Mutating an antibody Fv against the GIY-YIG domain of UvrC

The target was the GIY-YIG domain of UvrABC system protein C from Salinispora tropica.

Target sequence: ESPGVYRFRDGTGRVIYVGKARNLRNRLNSYFADPVNLHQRTRQMVFTAESVDWISVATEVEALQQEFTEIKQYDPRFNV

Starting Fv, numbered sequentially along each chain: VH: EVTLKESGPALVKPTQTLTLTCTFSGFSLGTSGLKAGWIRQPPGKALEWLANINSRDNKRYNPSLKNRLTISKDTSKNQVVLTMTNMDPVDTATYYCARIEGFFSDVWGQGTMVTVSS VL: DIQMTQSPSSLSASVGDRVTITCLASEDVLVGLAWYQQKPGKAPKLLIYAFSNLKSGVPSRFSGSGSGTDYTLTISSLQPEDFATYYCQQSQGYLYTFGGGTKVEIK

Predicted starting complex, target first:
Amino acid sequence: ESPGVYRFRDGTGRVIYVGKARNLRNRLNSYFADPVNLHQRTRQMVFTAESVDWISVATEVEALQQEFTEIKQYDPRFNV
Amino acid sequence: EVTLKESGPALVKPTQTLTLTCTFSGFSLGTSGLKAGWIRQPPGKALEWLANINSRDNKRYNPSLKNRLTISKDTSKNQVVLTMTNMDPVDTATYYCARIEGFFSDVWGQGTMVTVSS
Amino acid sequence: DIQMTQSPSSLSASVGDRVTITCLASEDVLVGLAWYQQKPGKAPKLLIYAFSNLKSGVPSRFSGSGSGTDYTLTISSLQPEDFATYYCQQSQGYLYTFGGGTKVEIK
């Protein structure tokens, strides 16, 4: 139950989506619990992903900063 | 209906190479987001993951066994093949193939028993 | 390299009992946790994926929960057909590791 940044990766290891959350466990579970409520692009991202990893941070501000940095670094194809 | 069936030798001698084939019915290995994998289970013991392969031919291997394992697929035959070198009696197990959807193995074959002995 | 410690290794219970099986991961696996049921002589079947989601067709007496490194499979009212061995499995980092299994015997 901590803020953090998570990354979905495809089969090659490439980061395809970066997100942040106040609660990592809740946010990640939402991708699996009810796929009919997910936007089509999000469902495609989750179906393409073969791994997820994360980093916990102390504050929501750190999560926002980390997310911004990682989106710039990875240019993930499923981030807008 | 999705089914998977393992085939290969029931008996292998120590040092020989094992080749197992998994034949799929009811879905295509070319489907994005689906993977095929191999898991084994020695008699009376826990399950142990061996390898998997996705539709784009990306492969992952159990690190403790990766020098001995090769996984490949033939999409035209709807088959996945596992090769394991230098077999030893401790490798005696039931070998299962499975379909992996996302992160989890949702359909399994019936398994094939492989005994490694002189 | 995540290790899964599953407990108990076996248990015996009566029909109608509440049964709890625990799986401890050496690191947080967050949502990358599943439970499988294996009956004697049969291949495993997926029961629960992403630690708490029931696979279609699985009876509602099965539930999964967890936080941090501790994960639990609960059978709220044990039935005769629940005699089986149960395995947890983690899928962190492209690697798959199974727990040692819990054999459930019906008295």

All structures and outcomes here were predicted rather than measured, and real binding may differ.

Trial 1 introduced VL Tyr94Arg, which scored far below the starting design, the initial reference. The CDR-L3 tyrosine had hydrogen-bonded to the backbone of target Asp10 and Gly13 and rested against Glu50 and Ser51. The mutant could not be placed reliably, so its contacts were unknown. A flexible, charged side chain was presumably a poor substitute for the ring, despite the acidic neighbors.

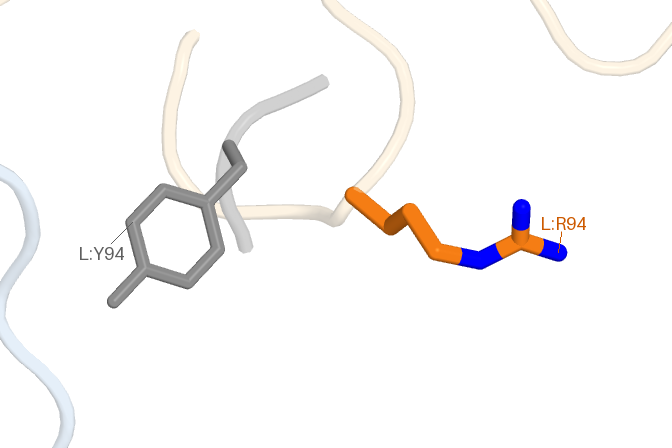
VL Tyr94Arg, with the old side chain in gray overlaid on the new in orange; target residues, blue in close-ups, are too distant to appear here. Only one of the repeated predictions is pictured each time, with dashes for its possible hydrogen bonds; the description keeps to bonds found in a majority of the models.

Trial 2 combined VH Arg60Phe, VL Asn53Thr and VL Tyr94His, and the modelled interaction became much weaker. The original residues had all made hydrogen bonds: VH Arg60 and VL Tyr94 to the target's Asp10–Gly13 loop, and VL Asn53 to target Asn29. With no dependable structure for the mutant complex, the loss could not be assigned to any one mutation.

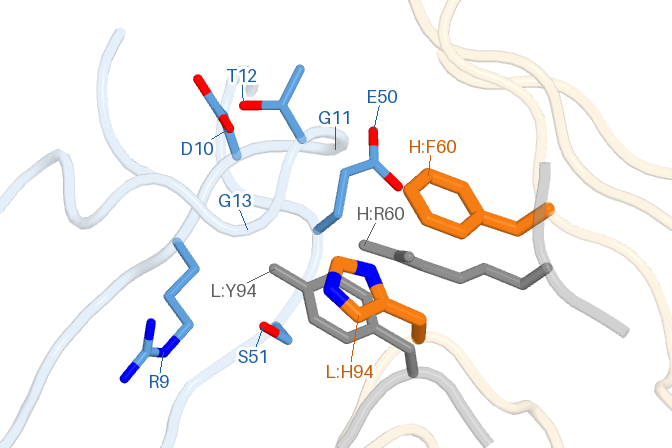
VL Tyr94His and VH Arg60Phe, with target Arg9 through Gly13, Glu50 and Ser51.

In trial 3, VH Arg60His scored above the reference and replaced it. In CDR-H2, the arginine's hydrogen bond to the backbone of target Gly11 gave way to histidine packing against that residue. A compact ring may fit well where glycine leaves the backbone exposed. Elsewhere, target Arg25 lost its bonds to VL Asp28 and Leu30 and gained one to the backbone of VL Gly66.

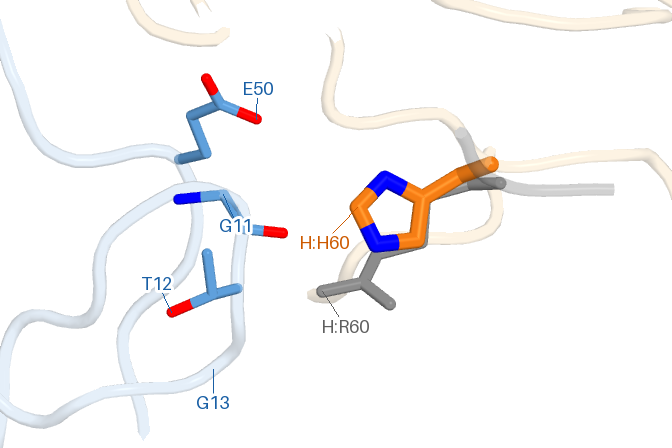
VH Arg60His, with target Gly11, Thr12, Gly13 and Glu50.

Trial 4 paired VH Leu34Val with VH Glu101Ile and was inferior by the score. The CDR-H1 leucine had lain against target Phe47, which the shorter valine only grazed, and isoleucine in CDR-H3 engaged that ring no better than glutamate had. The salt bridge from VH Lys35 to target Glu50 also disappeared. Either loss may have contributed.

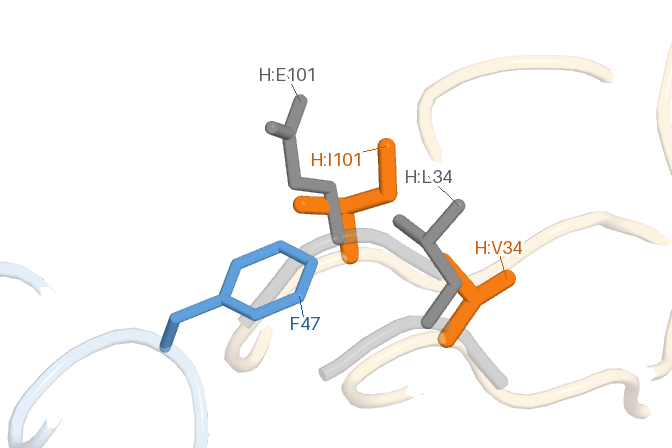
VH Leu34Val and VH Glu101Ile, with target Phe47.

Trial 5 made VL Leu30Ile and VL Gly32Phe in CDR-L1. The modelled interaction grew stronger, and this design became the reference. Isoleucine kept the leucine's contacts with target Leu28 and Trp54, adding packing and a backbone hydrogen bond to Arg25. Where glycine had made no lasting contact, the new ring reached target Phe32 and Val52. Covering these hydrophobic residues was a plausible benefit, although this trial alone could not separate the mutations.

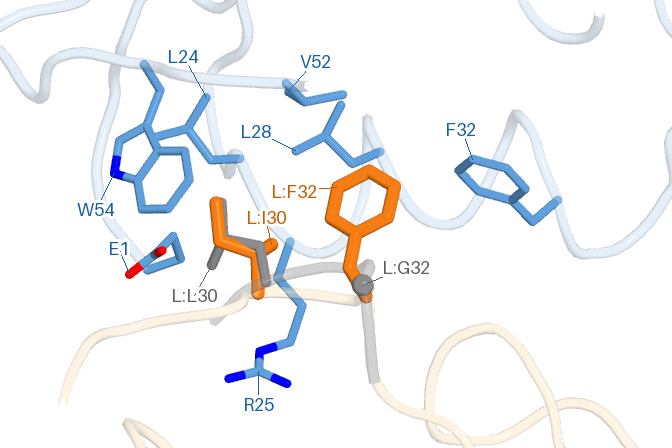
VL Leu30Ile and VL Gly32Phe, with target residues including Arg25, Leu28, Phe32, Val52 and Trp54.

In trial 6, VL Ile30Leu and VL Tyr94Ile were together expected to hurt. Leucine still met target Arg25, Leu28 and Trp54, though without the backbone hydrogen bond. VL Ile94 merely brushed target Ser51, giving up the tyrosine's hold on the loop and on Glu50. That more extensive loss made position 94 the likelier cause.

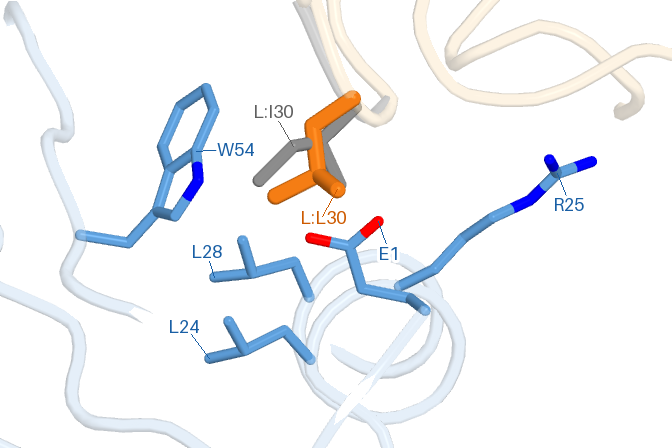
VL Ile30Leu, with target Glu1, Leu24, Arg25, Leu28 and Trp54.

Trial 7, VL Ser52Lys, scored slightly below the reference. Both side chains made only glancing contact with target Asn29 from CDR-L2, so the added charge found no partner. Nearby contacts shifted, but none clearly explained the small decline.

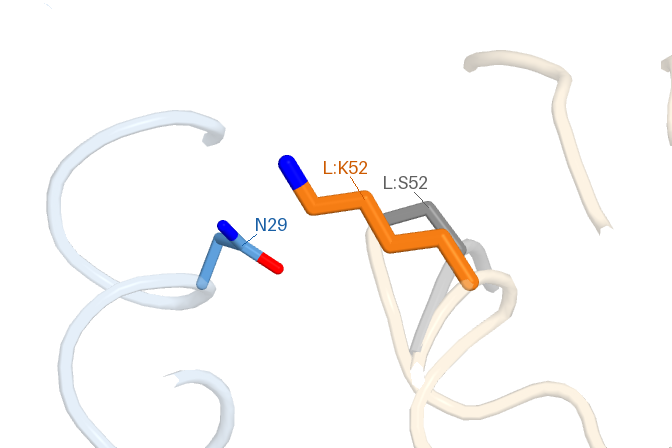
VL Ser52Lys, with target Asn29.

With VH Leu34Gln and VH Asn58Ser in trial 8, the modelled interaction weakened slightly. Serine preserved the asparagine's contact with target Gly11, whereas glutamine lost the leucine's contact with target Phe47. The VH Lys35 salt bridge was again absent. As in trial 4, the result suggested that leucine suited this aromatic neighbor, although position 34 was not changed alone.

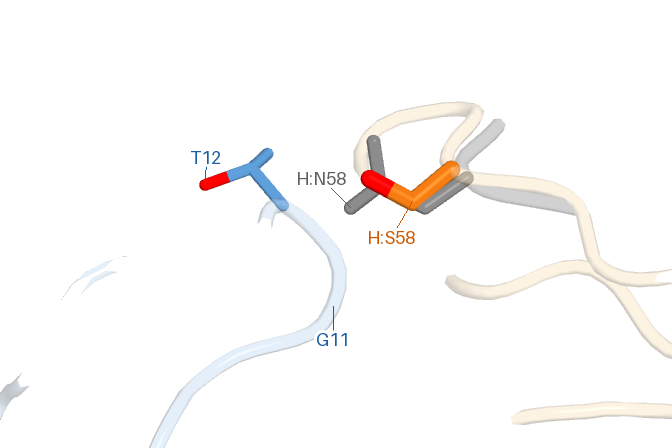
VH Asn58Ser, with target Gly11 and Thr12.

Trial 9 introduced VH Gly102Pro, which scored level with the reference and was not kept. Unlike glycine, the CDR-H3 proline settled against target Phe32 and Val46. However, neighboring VH Phe103 lost target Ser51 and Val52, and VH Lys35 traded its salt bridge for a hydrogen bond to the backbone of target Ala49. The gains and losses may have cancelled.

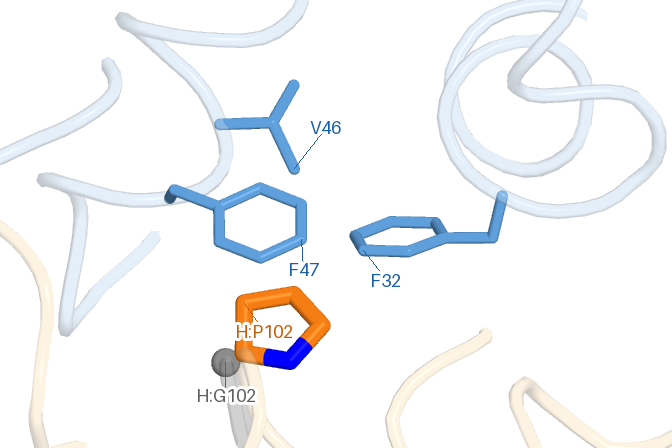
VH Gly102Pro, with target Phe32, Val46 and Phe47.

Trial 10 combined VH Phe104Trp, VL Val29Ile and VL Tyr94Phe. The score hardly moved, and the reference stood. Tryptophan met target Phe32 as its predecessor had, and VL position 29 remained out of steady contact. VL Phe94 lost the tyrosine's hydrogen bonds but lay against target Gly11, Gly13, Glu50 and Ser51. Unless the other mutations compensated, the ring probably mattered more than its hydroxyl group.

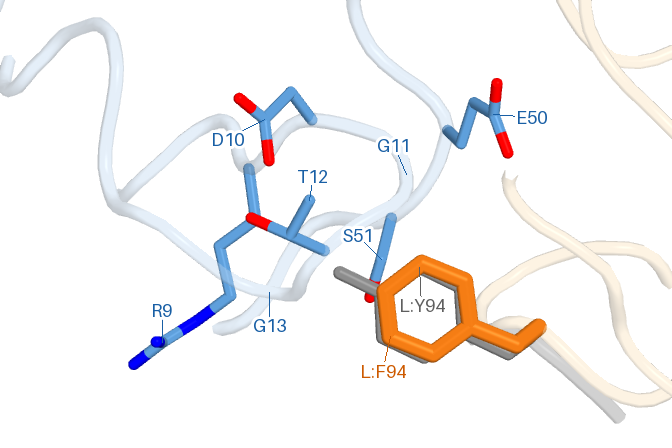
VL Tyr94Phe, with target Arg9 through Gly13, Glu50 and Ser51.

In trial 11, VH Arg56Lys was expected neither to help nor to hurt, and was set aside. The CDR-H2 arginine had no persistent partner in the reference, while lysine sat near the similarly charged target Arg77. Exchanging one positive side chain for another apparently offered nothing here.

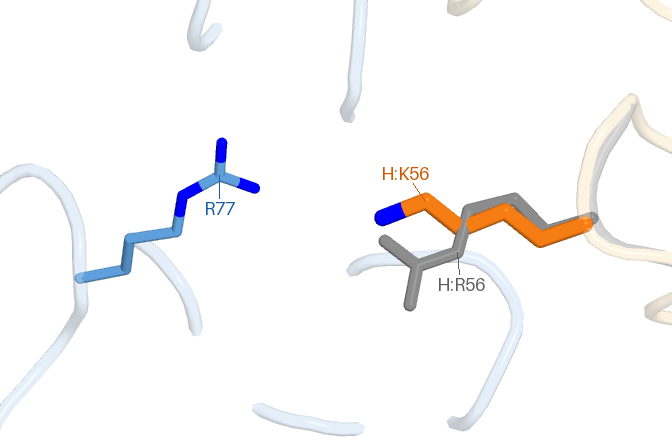
VH Arg56Lys, with target Arg77.

Trial 12 tested VL Phe32Val, which was inferior by the score. Valine scarcely reached target Phe32 and Val52, against which the ring had rested. VH Phe103 also lost target Val52, and VH Phe104 lost target Phe32. Hydrophobic character alone therefore seemed insufficient: the larger ring probably both spanned the gap and supported the packing of CDR-H3.

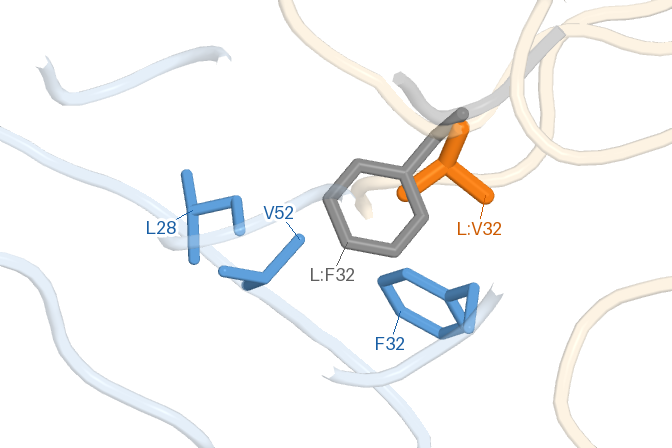
VL Phe32Val, with target Leu28, Phe32 and Val52.

Trial 13 made VL Ile30Leu alone and scored about the same as the reference, which was retained. Both isomers contacted target Arg25, Leu28 and Trp54 and made the backbone hydrogen bond to Arg25. Their equivalence pointed to VL Gly32Phe as the source of the gain in trial 5, and to VL Tyr94Ile as the source of the loss in trial 6.

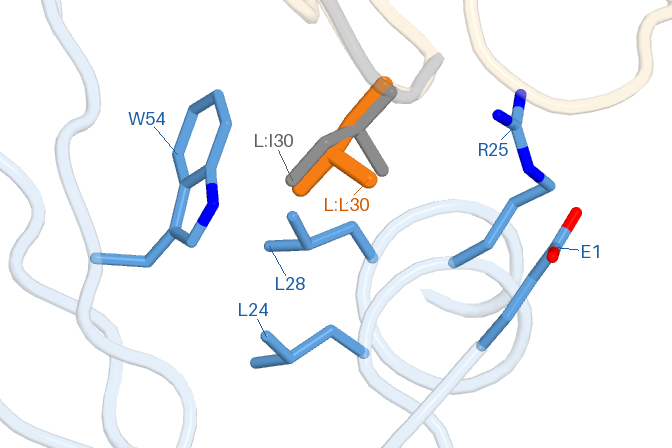
VL Ile30Leu, with target Glu1, Leu24, Arg25, Leu28 and Trp54.

Trial 14 brought together VH Leu29Ile, VH Ser55Trp and VH Gly102Pro. It was superior by the score and became the reference. None of the replaced residues had held a stable contact, and neither did VH Ile29. The CDR-H2 tryptophan, however, reached target Thr48, and the proline met target Phe32, Val46 and Phe47, while VH Phe103 lost target Val52. Since proline alone had been neutral, the gain probably needed at least one companion mutation. The contacts suggested the tryptophan, but no variant isolated it.

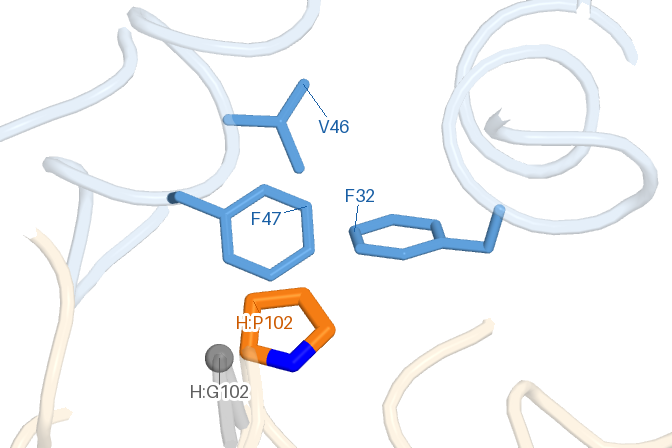
VH Gly102Pro, with target Phe32, Val46 and Phe47.

This design was the best overall, scoring far above the start with a confidently predicted interface. It carried Leu29Ile, Ser55Trp, Arg60His and Gly102Pro in VH, and Leu30Ile and Gly32Phe in VL.

Final Fv: VH: EVTLKESGPALVKPTQTLTLTCTFSGFSIGTSGLKAGWIRQPPGKALEWLANINWRDNKHYNPSLKNRLTISKDTSKNQVVLTMTNMDPVDTATYYCARIEPFFSDVWGQGTMVTVSS VL: DIQMTQSPSSLSASVGDRVTITCLASEDVIVFLAWYQQKPGKAPKLLIYAFSNLKSGVPSRFSGSGSGTDYTLTISSLQPEDFATYYCQQSQGYLYTFGGGTKVEIK

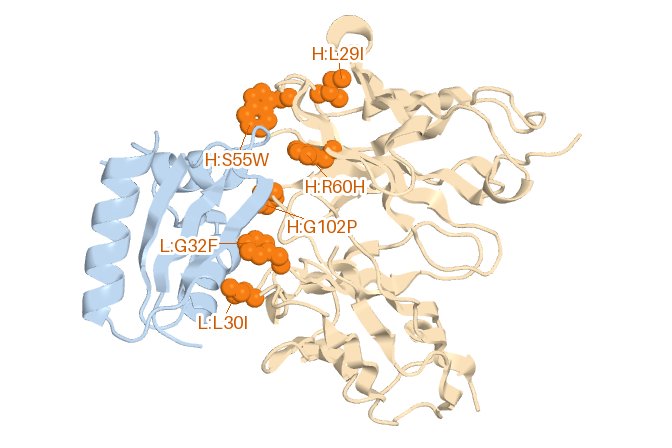
The final complex, with the target in pale blue, the Fv in pale orange and the mutated side chains as orange spheres.

Against this target, the predictions favored hydrophobic cover around its Phe32 and Val52, supplied by a large ring at VL 32 alongside the aromatic residues at VH 103 and 104. Between the target's Asp10–Gly13 loop and its Glu50–Ser51 strand, they favored tyrosine at VL 94, with phenylalanine apparently tolerated, and preferred histidine to arginine at VH 60. Either leucine or isoleucine at VL 30 served target Leu28 and Trp54. With less certainty, they favored covering target Val46 through Thr48 with VH Leu34, Trp55 and Pro102. Polar contacts completed the modelled interface, notably VH Asn54 with target Glu50, VL Asn53 with target Asn29 and VL Gln92 with the backbone of target Val52.

The predictions disfavored arginine or isoleucine at VL 94, valine at VL 32 and, mildly, lysine at VL 52. Shorter or polar replacements for VH Leu34 also looked unfavorable, though they were tested only alongside other mutations.